# Reading a nanobody interface with a DUF968 protein

The target is a DUF968 domain-containing protein. Its site is mostly helical, bringing together stretches from near both ends of the chain and an adjoining loop.

Target sequence: MGGNLANSKAESDYMSAVASLGCIACRKMGYEGTPAEIHHIGNRTMGKRSSNYDTIPLCPIHHRTGPDAVHMNKKVFEAQFGTELELLKETVELLKIWRDSFV

Starting nanobody (VHH) sequence: EVQLVESGGGLVKPGGSLRLSCAASGFTFSYARTAWFRQAPGKEREFVSAILDPRFIYYADSVKGRFTISRDNAKNSLYLQMNSLRAEDTAVYYCAAVRLLLIGGKWTLTIVWGQGTLVTVSS

Predicted complex (target, then binder):
């Protein structure tokens, strides 16, 4: 049984919208973003999975493989781009702004 | 310095085809929201098609199946292939890009518009 049984349509739509923003780390570096994956931030209660609403958009390099990737060196990542919680707040703000731009 | 320049408009008979191009300078299309809009004489500007990211492409109902949007990131260009053109497709076509920038610590959306290219579909 896959993890998708826990995902509602609303959760899937939300994560798709997050990914559509492009990598928030790249944007902070002055780039216009890069294709992003979904990163569930590590801000969760012990024994509970992070919510699908606790997600930020990161390209593979900043997510998993680069020297400053959150999965490679979280301290370096956060020193450069902000804490995961700060980035989550920014992601929520960007989603609101991004939705309003589609008029 | 930041600019969008459309090209490829012209006069075409009903049923014909045209390919519009839009070249960006001063910024990168790769991960911006990009779209085509059009404005017929005496009417409001209307949405035609958009690429929100590489996987999310949208079309207005009036153009579905006839128009194809695409983007070539290496050339920093957006395209609109228009087939089976009709008189009601006559309009000035505008390329648009929404840029998301961090300005003074604040996330800001900026919309860049091209000057437009005229498409006339007429016998």
């Amino acid at each position: 049984m896959g993890g998708n049984l826990a995902n509602s349509k609303a959760e899937s739509d939300y994560m798709s919208a997050v990914a559509s923003l492009g990598c928030i780390a790249c944007r902070k570096m002055g780039y216009e973003g890069t294709p992003a994956e979904i990163h569930h931030i590590g801000n969760r209660t012990m024994g509970k999975r992070s919510s699908n609403y606790d997600t930020i958009p990161l390209c593979p390099i900043h997510h998993r493989t680069g020297p400053d990737a959150v999965h490679m060196n979280k301290k370096v990542f956060e020193a450069q781009f902000g804490t995961e919680l700060e980035l989550l707040k920014e992601t929520v703000e960007l989603l609101k702004i991004w939705r309003d731009s589609f008029v | 310095e930041v600019q969008l320049v459309e090209s490829g408009g012209g006069l075409v008979k009903p049923g014909g085809s045209l390919r519009l191009s839009c070249a960006a300078s001063g910024f990168t299309f790769s991960y911006a929201r990009t779209a085509w809009f059009r404005q017929a004489p005496g009417k409001e500007r209307e949405f035609v098609s958009a690429i929100l990211d590489p996987r999310f492409i949208y079309y207005a109902d009036s153009v579905k199946g006839r128009f194809t949007i695409s983007r070539d990131n290496a050339k920093n260009s957006l395209y609109l292939q228009m087939n089976s053109l009709r008189a009601e497709d006559t309009a000035v076509y505008y390329c648009a890009a929404v840029r998301l920038l961090l300005i003074g610590g604040k996330w800001t959306l900026t919309i860049v518009w091209g000057q437009g290219t005229l498409v006339t579909v007429s016998s």

All structures and effects here come from computational prediction and assessment of the interface, not from measurement. Numbering runs sequentially along each chain, without an antibody scheme. Each mutant carries swaps in the binder and is compared with the template, the best design so far.

## CDR3 and CDR1 at the target's helices and loop

What does Leu100→Asp in CDR3 do?

Result: It is predicted to be strongly deleterious. Binder Leu100 lies against target Arg27, Leu94 and Trp98, and its backbone hydrogen-bonds to Arg27. With Asp there is no reliable model of the complex, plausibly because burying a charge in this largely nonpolar patch is costly.

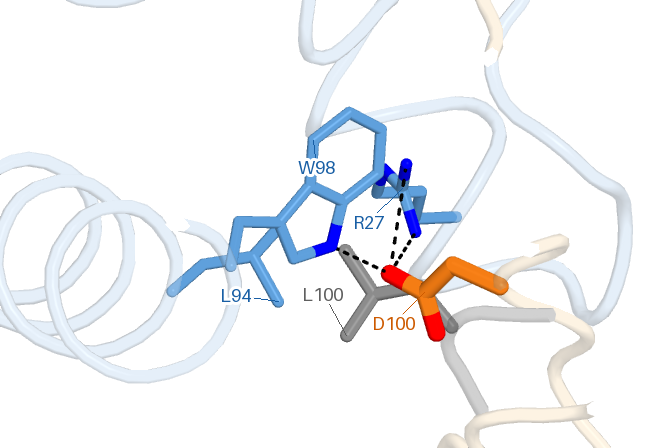
Leu100→Asp near target Arg27, Leu94 and Trp98, with the old side chain gray, the new one orange and target residues blue. In every panel, a dashed line is a polar contact in that particular model; a bond that most other predictions lack is treated as absent in the text.

How does Arg33→Asp in CDR1 fare?

Result: The swap is computed to be strongly unfavorable. Binder Arg33 rests on target Trp98 and Phe102 and hydrogen-bonds to Ser101 and the Trp98 backbone. The mutant cannot be placed with confidence, suggesting that a carboxylate suits these aromatic neighbors poorly.

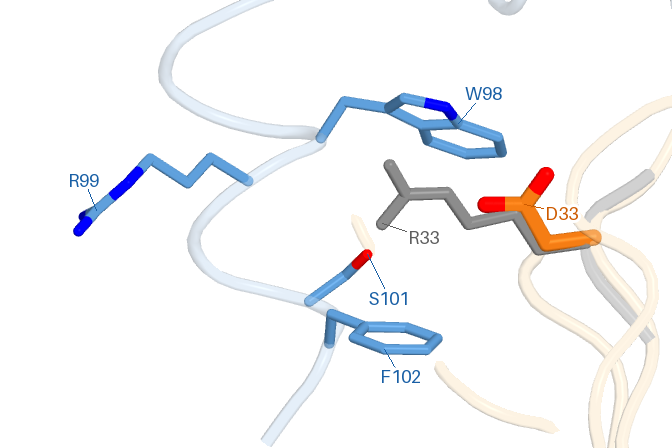
Arg33→Asp, overlaid on the template's pose, near target Trp98, Ser101 and Phe102.

What follows from Tyr31→Val/Leu100→Gln, in CDR1 and CDR3?

Result: The pair is predicted to be strongly deleterious. Binder Tyr31 covers target Gly33, Thr34 and Pro35 in the template, but the mutant's placement is uncertain. Polar Gln may fit the leucine's patch badly, though neither swap is tested alone.

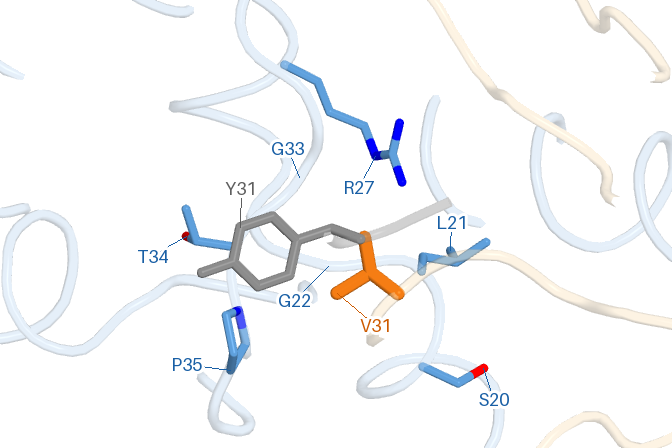
Tyr31→Val beside target Gly33, Thr34 and Pro35.

What about Leu100→Glu?

Result: This mutant is computed to be strongly unfavorable. No dependable arrangement replaces the leucine's packing against target Arg27, Leu94 and Trp98. Glu reaches farther than Asp yet also fares badly, which points to a need for nonpolar character.

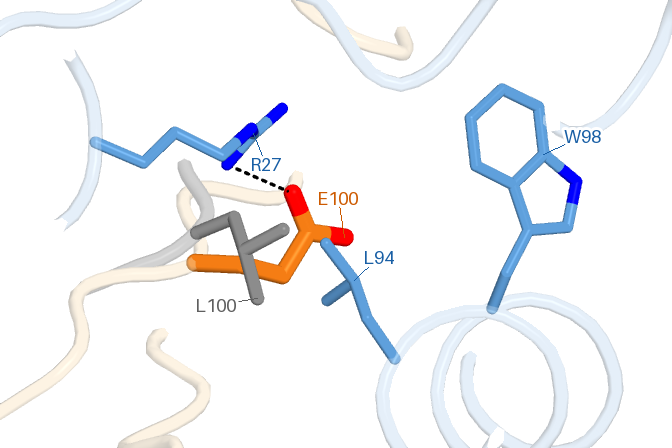
Leu100→Glu beside target Arg27, Leu94 and Trp98.

How does the neighboring swap Leu101→Lys compare?

Result: It is predicted to be neutral, so the starting design remains the template. Binder Leu101 only grazes target Glu32, and Lys finds no lasting partner despite its opposite charge. Binder Arg33 also loses its hydrogen bond to target Ser101, at no evident cost.

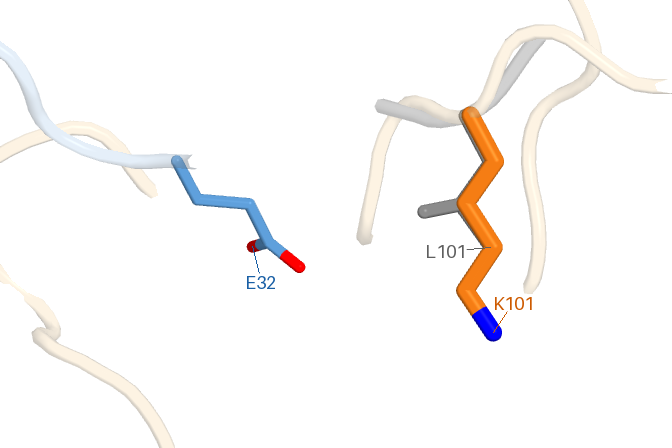
Leu101→Lys near target Glu32.

What does Tyr31→Thr in CDR1 do?

Result: The swap is computed to be favorable and enters the template. The ring's broad contact with target Gly33, Thr34 and Pro35 gives way to packing and a backbone hydrogen bond at Gly33. Binder Thr28 and Leu101 now meet target Glu32, and binder Arg55 forms a salt bridge with target Asp13. The smaller side chain may let the binder settle differently.

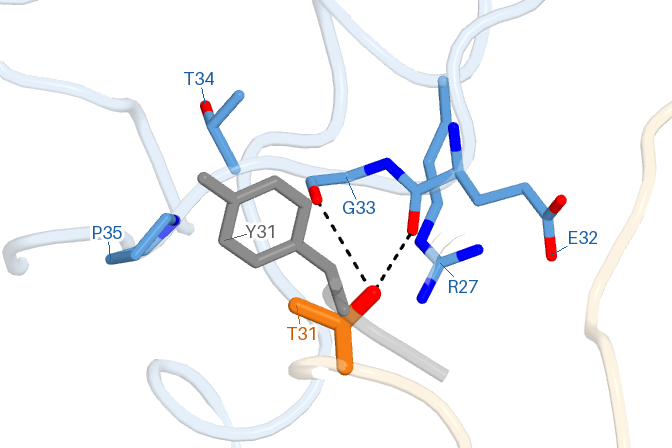
Tyr31→Thr at the target loop from Glu32 to Pro35.

What is the effect of Ala96→Trp/Leu100→Asp in CDR3?

Result: The combination is predicted to be strongly deleterious. Binder Ala96 touches target Phe102 in the template, while the mutant has no trustworthy pose. Asp100 was already very damaging alone, so this says little about Trp96.

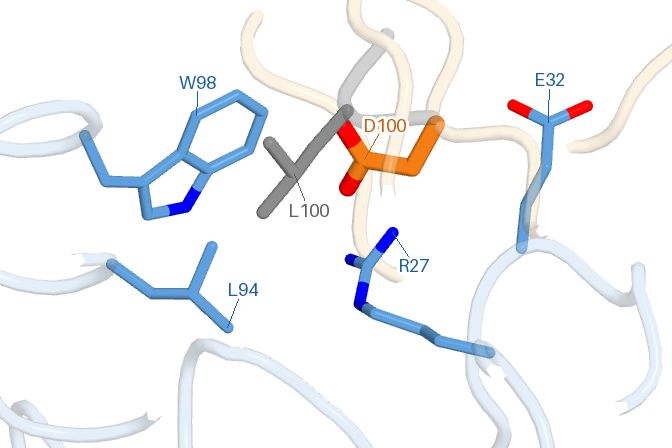
Leu100→Asp, overlaid on the template's pose, near target Arg27, Leu94 and Trp98.

How does Leu109→Pro in CDR3 fare?

Result: It is predicted to be beneficial and is carried forward. Leu spans target Ile97, Trp98 and Ser101, whereas Pro keeps only Ile97. Binder Thr31 trades its hydrogen bond to target Gly33 for one from its own backbone to target Arg27. Binder Arg55 and Phe56 gain packing on target Ser16 and Asp13, respectively, while binder Arg33 loses its bond to target Ser101. Proline's rigidity may favor a useful loop shape.

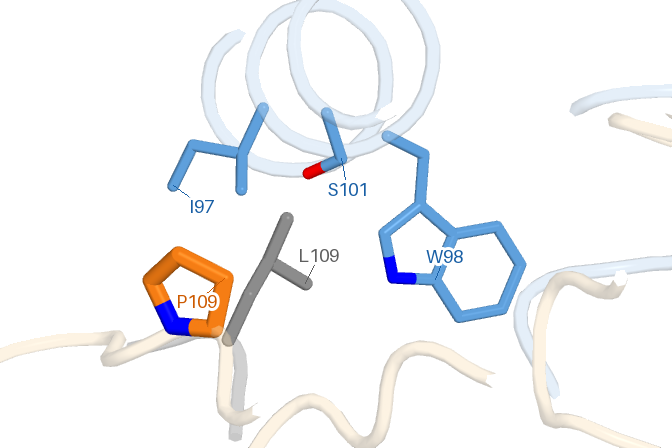
Leu109→Pro beside target Ile97, Trp98 and Ser101.

What happens with Arg33→Gly in CDR1?

Result: Computed to be favorable, this mutant becomes the template. Gly only brushes target Trp98 and Phe102, where Arg packed, but binder Asp53 now touches and hydrogen-bonds to target Ser16. Arg appears dispensable, so the earlier Asp33 penalty probably reflects the added carboxylate.

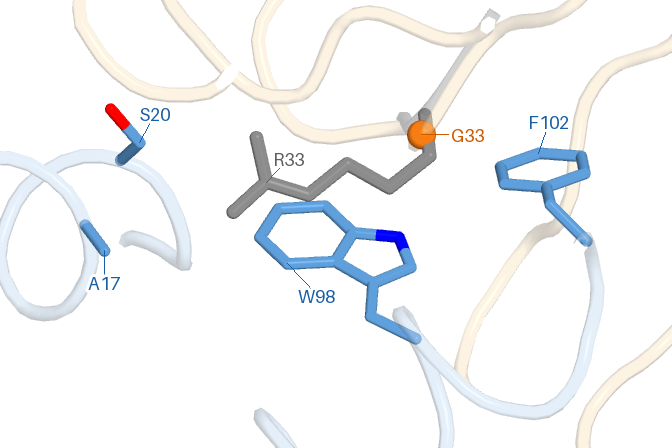
Arg33→Gly near target Trp98 and Phe102.

## Contacts across all three CDRs

What does Gly33→Ile/Leu52→Gln/Trp107→Arg, one swap per CDR, do?

Result: It is predicted to be strongly deleterious, with no reliably placed complex. In the template, binder Leu52 meets target Ala17 and Trp98. Binder Trp107 lies against target Arg27, Lys28, Glu90 and Leu94, hydrogen-bonding to Glu90. Crowding by Ile, the polarity of Gln, or repulsion between Arg and its basic neighbors could each contribute.

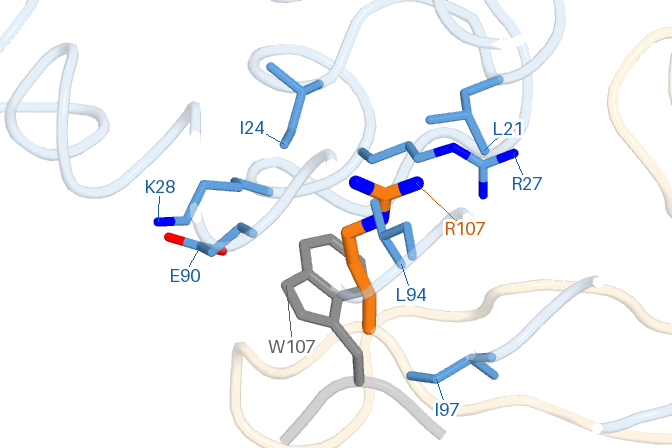
Trp107→Arg, overlaid on the template's pose, near target Arg27, Lys28, Glu90 and Leu94.

How does Thr28→Lys/Thr31→Asp/Leu102→Tyr, in CDR1 and CDR3, compare?

Result: This mutant is computed to be unfavorable. Binder Thr31 hydrogen-bonds to target Arg27 and the Glu32 backbone, whereas Asp loses those bonds and brings a like charge near Glu32. Binder Lys28 makes no stable contact, although Tyr102 packs against target Lys28 more than Leu did. Repulsion is a plausible cause, but no swap is isolated.

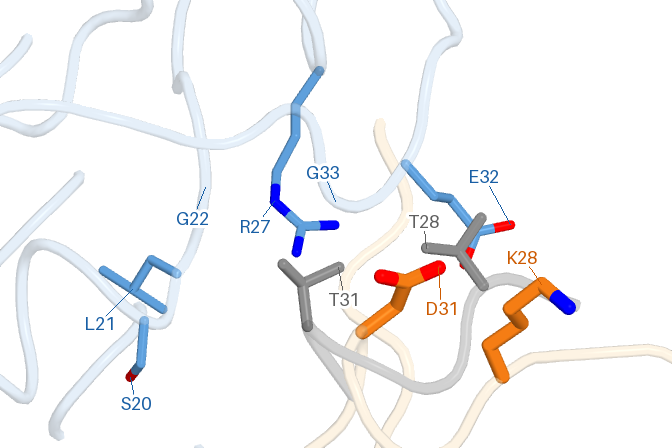
Thr31→Asp and Thr28→Lys near target Arg27, Glu32 and Gly33.

What about Gly33→Ala/Thr34→Met/Trp107→Asn, in the same loops?

Result: The set is predicted to be strongly deleterious. Binder Ala33 gains packing on target Trp98 and Met34 has no steady partner. Asn107 keeps only target Leu94 from the tryptophan's contacts, and binder Thr31 loses its bond to target Arg27. Losing the large ring is a likely, though unproven, cause.

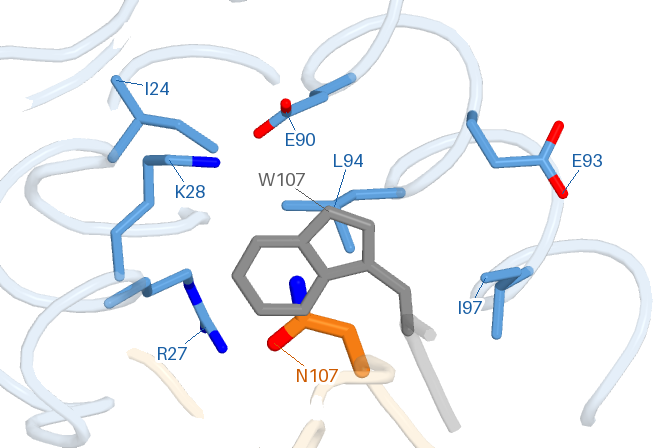
Trp107→Asn among target Arg27, Lys28, Glu90 and Leu94.

## Around target Trp98 and Phe102

What follows from Leu52→Trp/Phe56→Asn in CDR2?

Result: The pair is computed to be favorable, and both swaps join the template. Binder Trp52 gives up target Ala17, keeps Trp98 and adds Arg99 and Phe102. Binder Asn56 also leaves target Ala17, but stays against Asp13 and hydrogen-bonds to its backbone. Either the aromatic packing or the new bond could explain the gain.

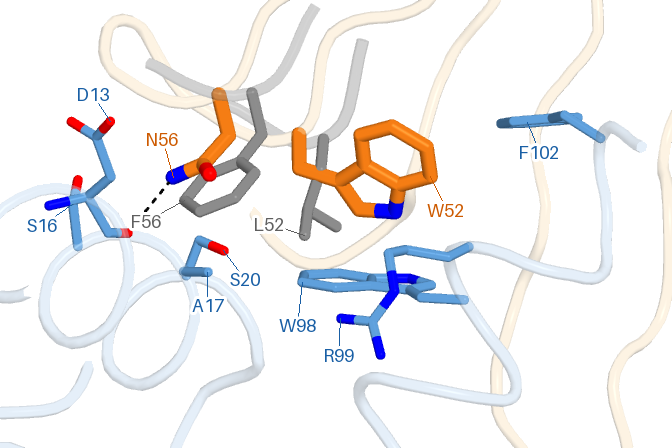
Leu52→Trp and Phe56→Asn with target Asp13, Trp98, Arg99 and Phe102.

How does Thr34→Met/Trp52→Ile/Thr110→Ile, spanning the three CDRs, fare?

Result: It is predicted to be beneficial and becomes the template. Binder Ile52 retains target Trp98 and Phe102 but not Arg99. Before and after, binder position 34 only skims target Phe102, and position 110 has no steady contact. Binder Val98 gains packing on target Trp98, as does binder Trp107 on target Glu90. The contacts do not reveal which swap helps.

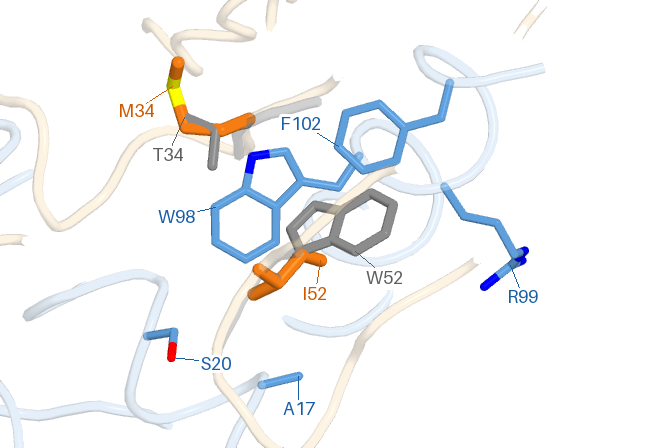
Trp52→Ile and Thr34→Met near target Trp98, Arg99 and Phe102.

What does Val98→Gly in CDR3 do?

Result: The swap is computed to be unfavorable. Val sits against target Trp98, Ser101 and Phe102, while Gly scarcely reaches the two rings. Binder Ile52 also loses target Phe102, suggesting that Val supports the surrounding hydrophobic packing.

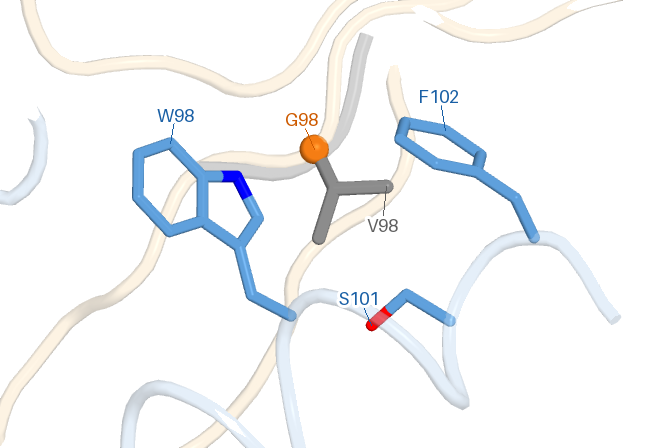
Val98→Gly beside target Trp98, Ser101 and Phe102.

## Around target Asp13 and Glu32

What is the effect of Asn56→Ile in CDR2?

Result: It is predicted to be deleterious. Ile still touches target Asp13, but its nonpolar side chain cannot hydrogen-bond to that residue's backbone, which probably matters. Binder Ile52 also loses contact with target Phe102.

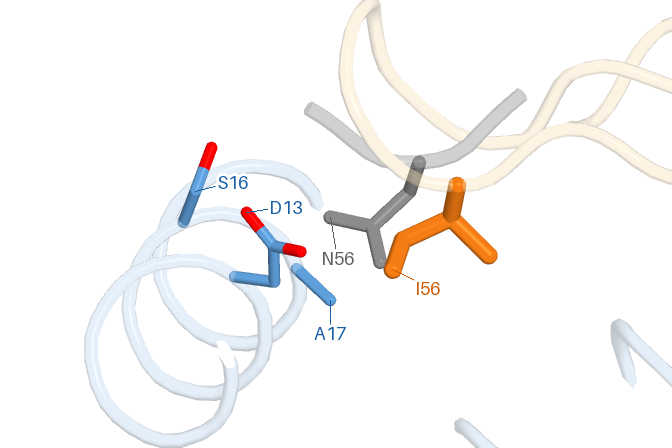
Asn56→Ile near target Asp13, Ser16 and Ala17.

How does Thr28→Glu in CDR1 compare?

Result: This swap is computed to be neutral and is not kept. Both residues lie against target Glu32 and Gly33. Glu adds a hydrogen bond from its backbone to target Glu32, perhaps offset by their like charges.

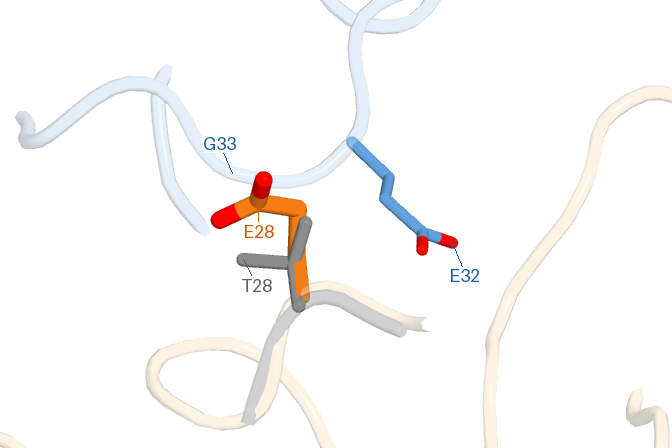
Thr28→Glu beside target Glu32 and Gly33.

What happens with Asn56→Asp in CDR2?

Result: The mutant is computed to be unfavorable. Asp resembles Asn in shape but lacks its hydrogen-bond donor, and it holds no steady contact, possibly being repelled by target Asp13. Nearby, binder Asp53 loses its packing on target Ser16 and its bond to Ser20.

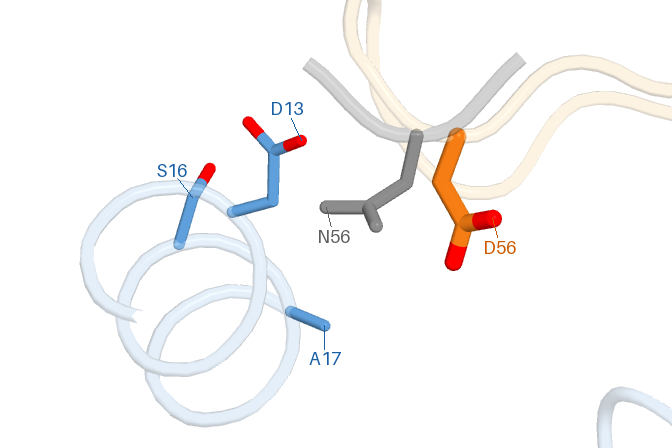
Asn56→Asp near target Asp13, Ser16 and Ala17.

## The whole interface

The best design carries Tyr31→Thr/Arg33→Gly/Thr34→Met/Leu52→Ile/Phe56→Asn/Leu109→Pro/Thr110→Ile. It is computed to be far more favorable than the start, with a confidently predicted interface.

Its sequence: EVQLVESGGGLVKPGGSLRLSCAASGFTFSTAGMAWFRQAPGKEREFVSAIIDPRNIYYADSVKGRFTISRDNAKNSLYLQMNSLRAEDTAVYYCAAVRLLLIGGKWTPIIVWGQGTLVTVSS

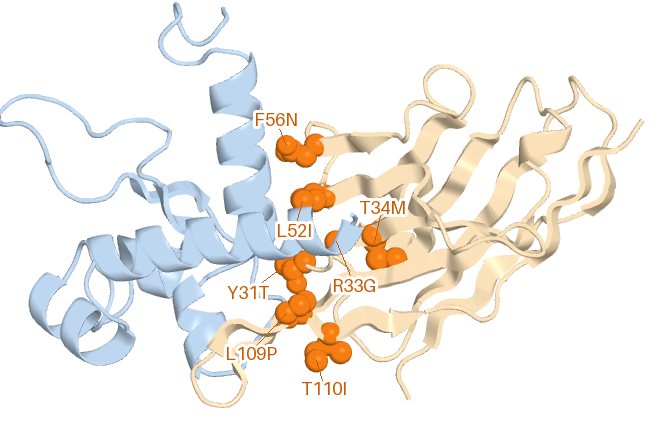
The whole complex, with the target pale blue, the binder pale orange and side chains that differ from the start as orange spheres.

The predictions favor a hydrophobic center. Binder Leu100 covers target Leu94, Ile97 and Trp98, while binder Val98 and Ile52 meet target Trp98 and Phe102. Binder Ala35, Ala50 and the framework residues Phe37 and Phe47 also surround that phenylalanine. A large aromatic at binder position 107 appears to suit the surface between target Arg27 and Leu94, although it is only changed alongside other swaps. Gly at binder position 33 and Pro at 109 are favored despite making less direct contact.

Around this center, the predictions favor compact, uncharged hydrogen-bonding side chains: binder Thr31 at the target's Glu32 loop and binder Asn56 at target Asp13. Binder Asp53 bonds to target Ser16 and Ser20, and binder Arg55 and Arg99 form salt bridges with target Asp13 and Glu32, respectively. In the binder, the predictions argue against acidic residues at 33, 56, 100 and possibly 31, against a purely nonpolar side chain at 56, and against removing the side chain at 98.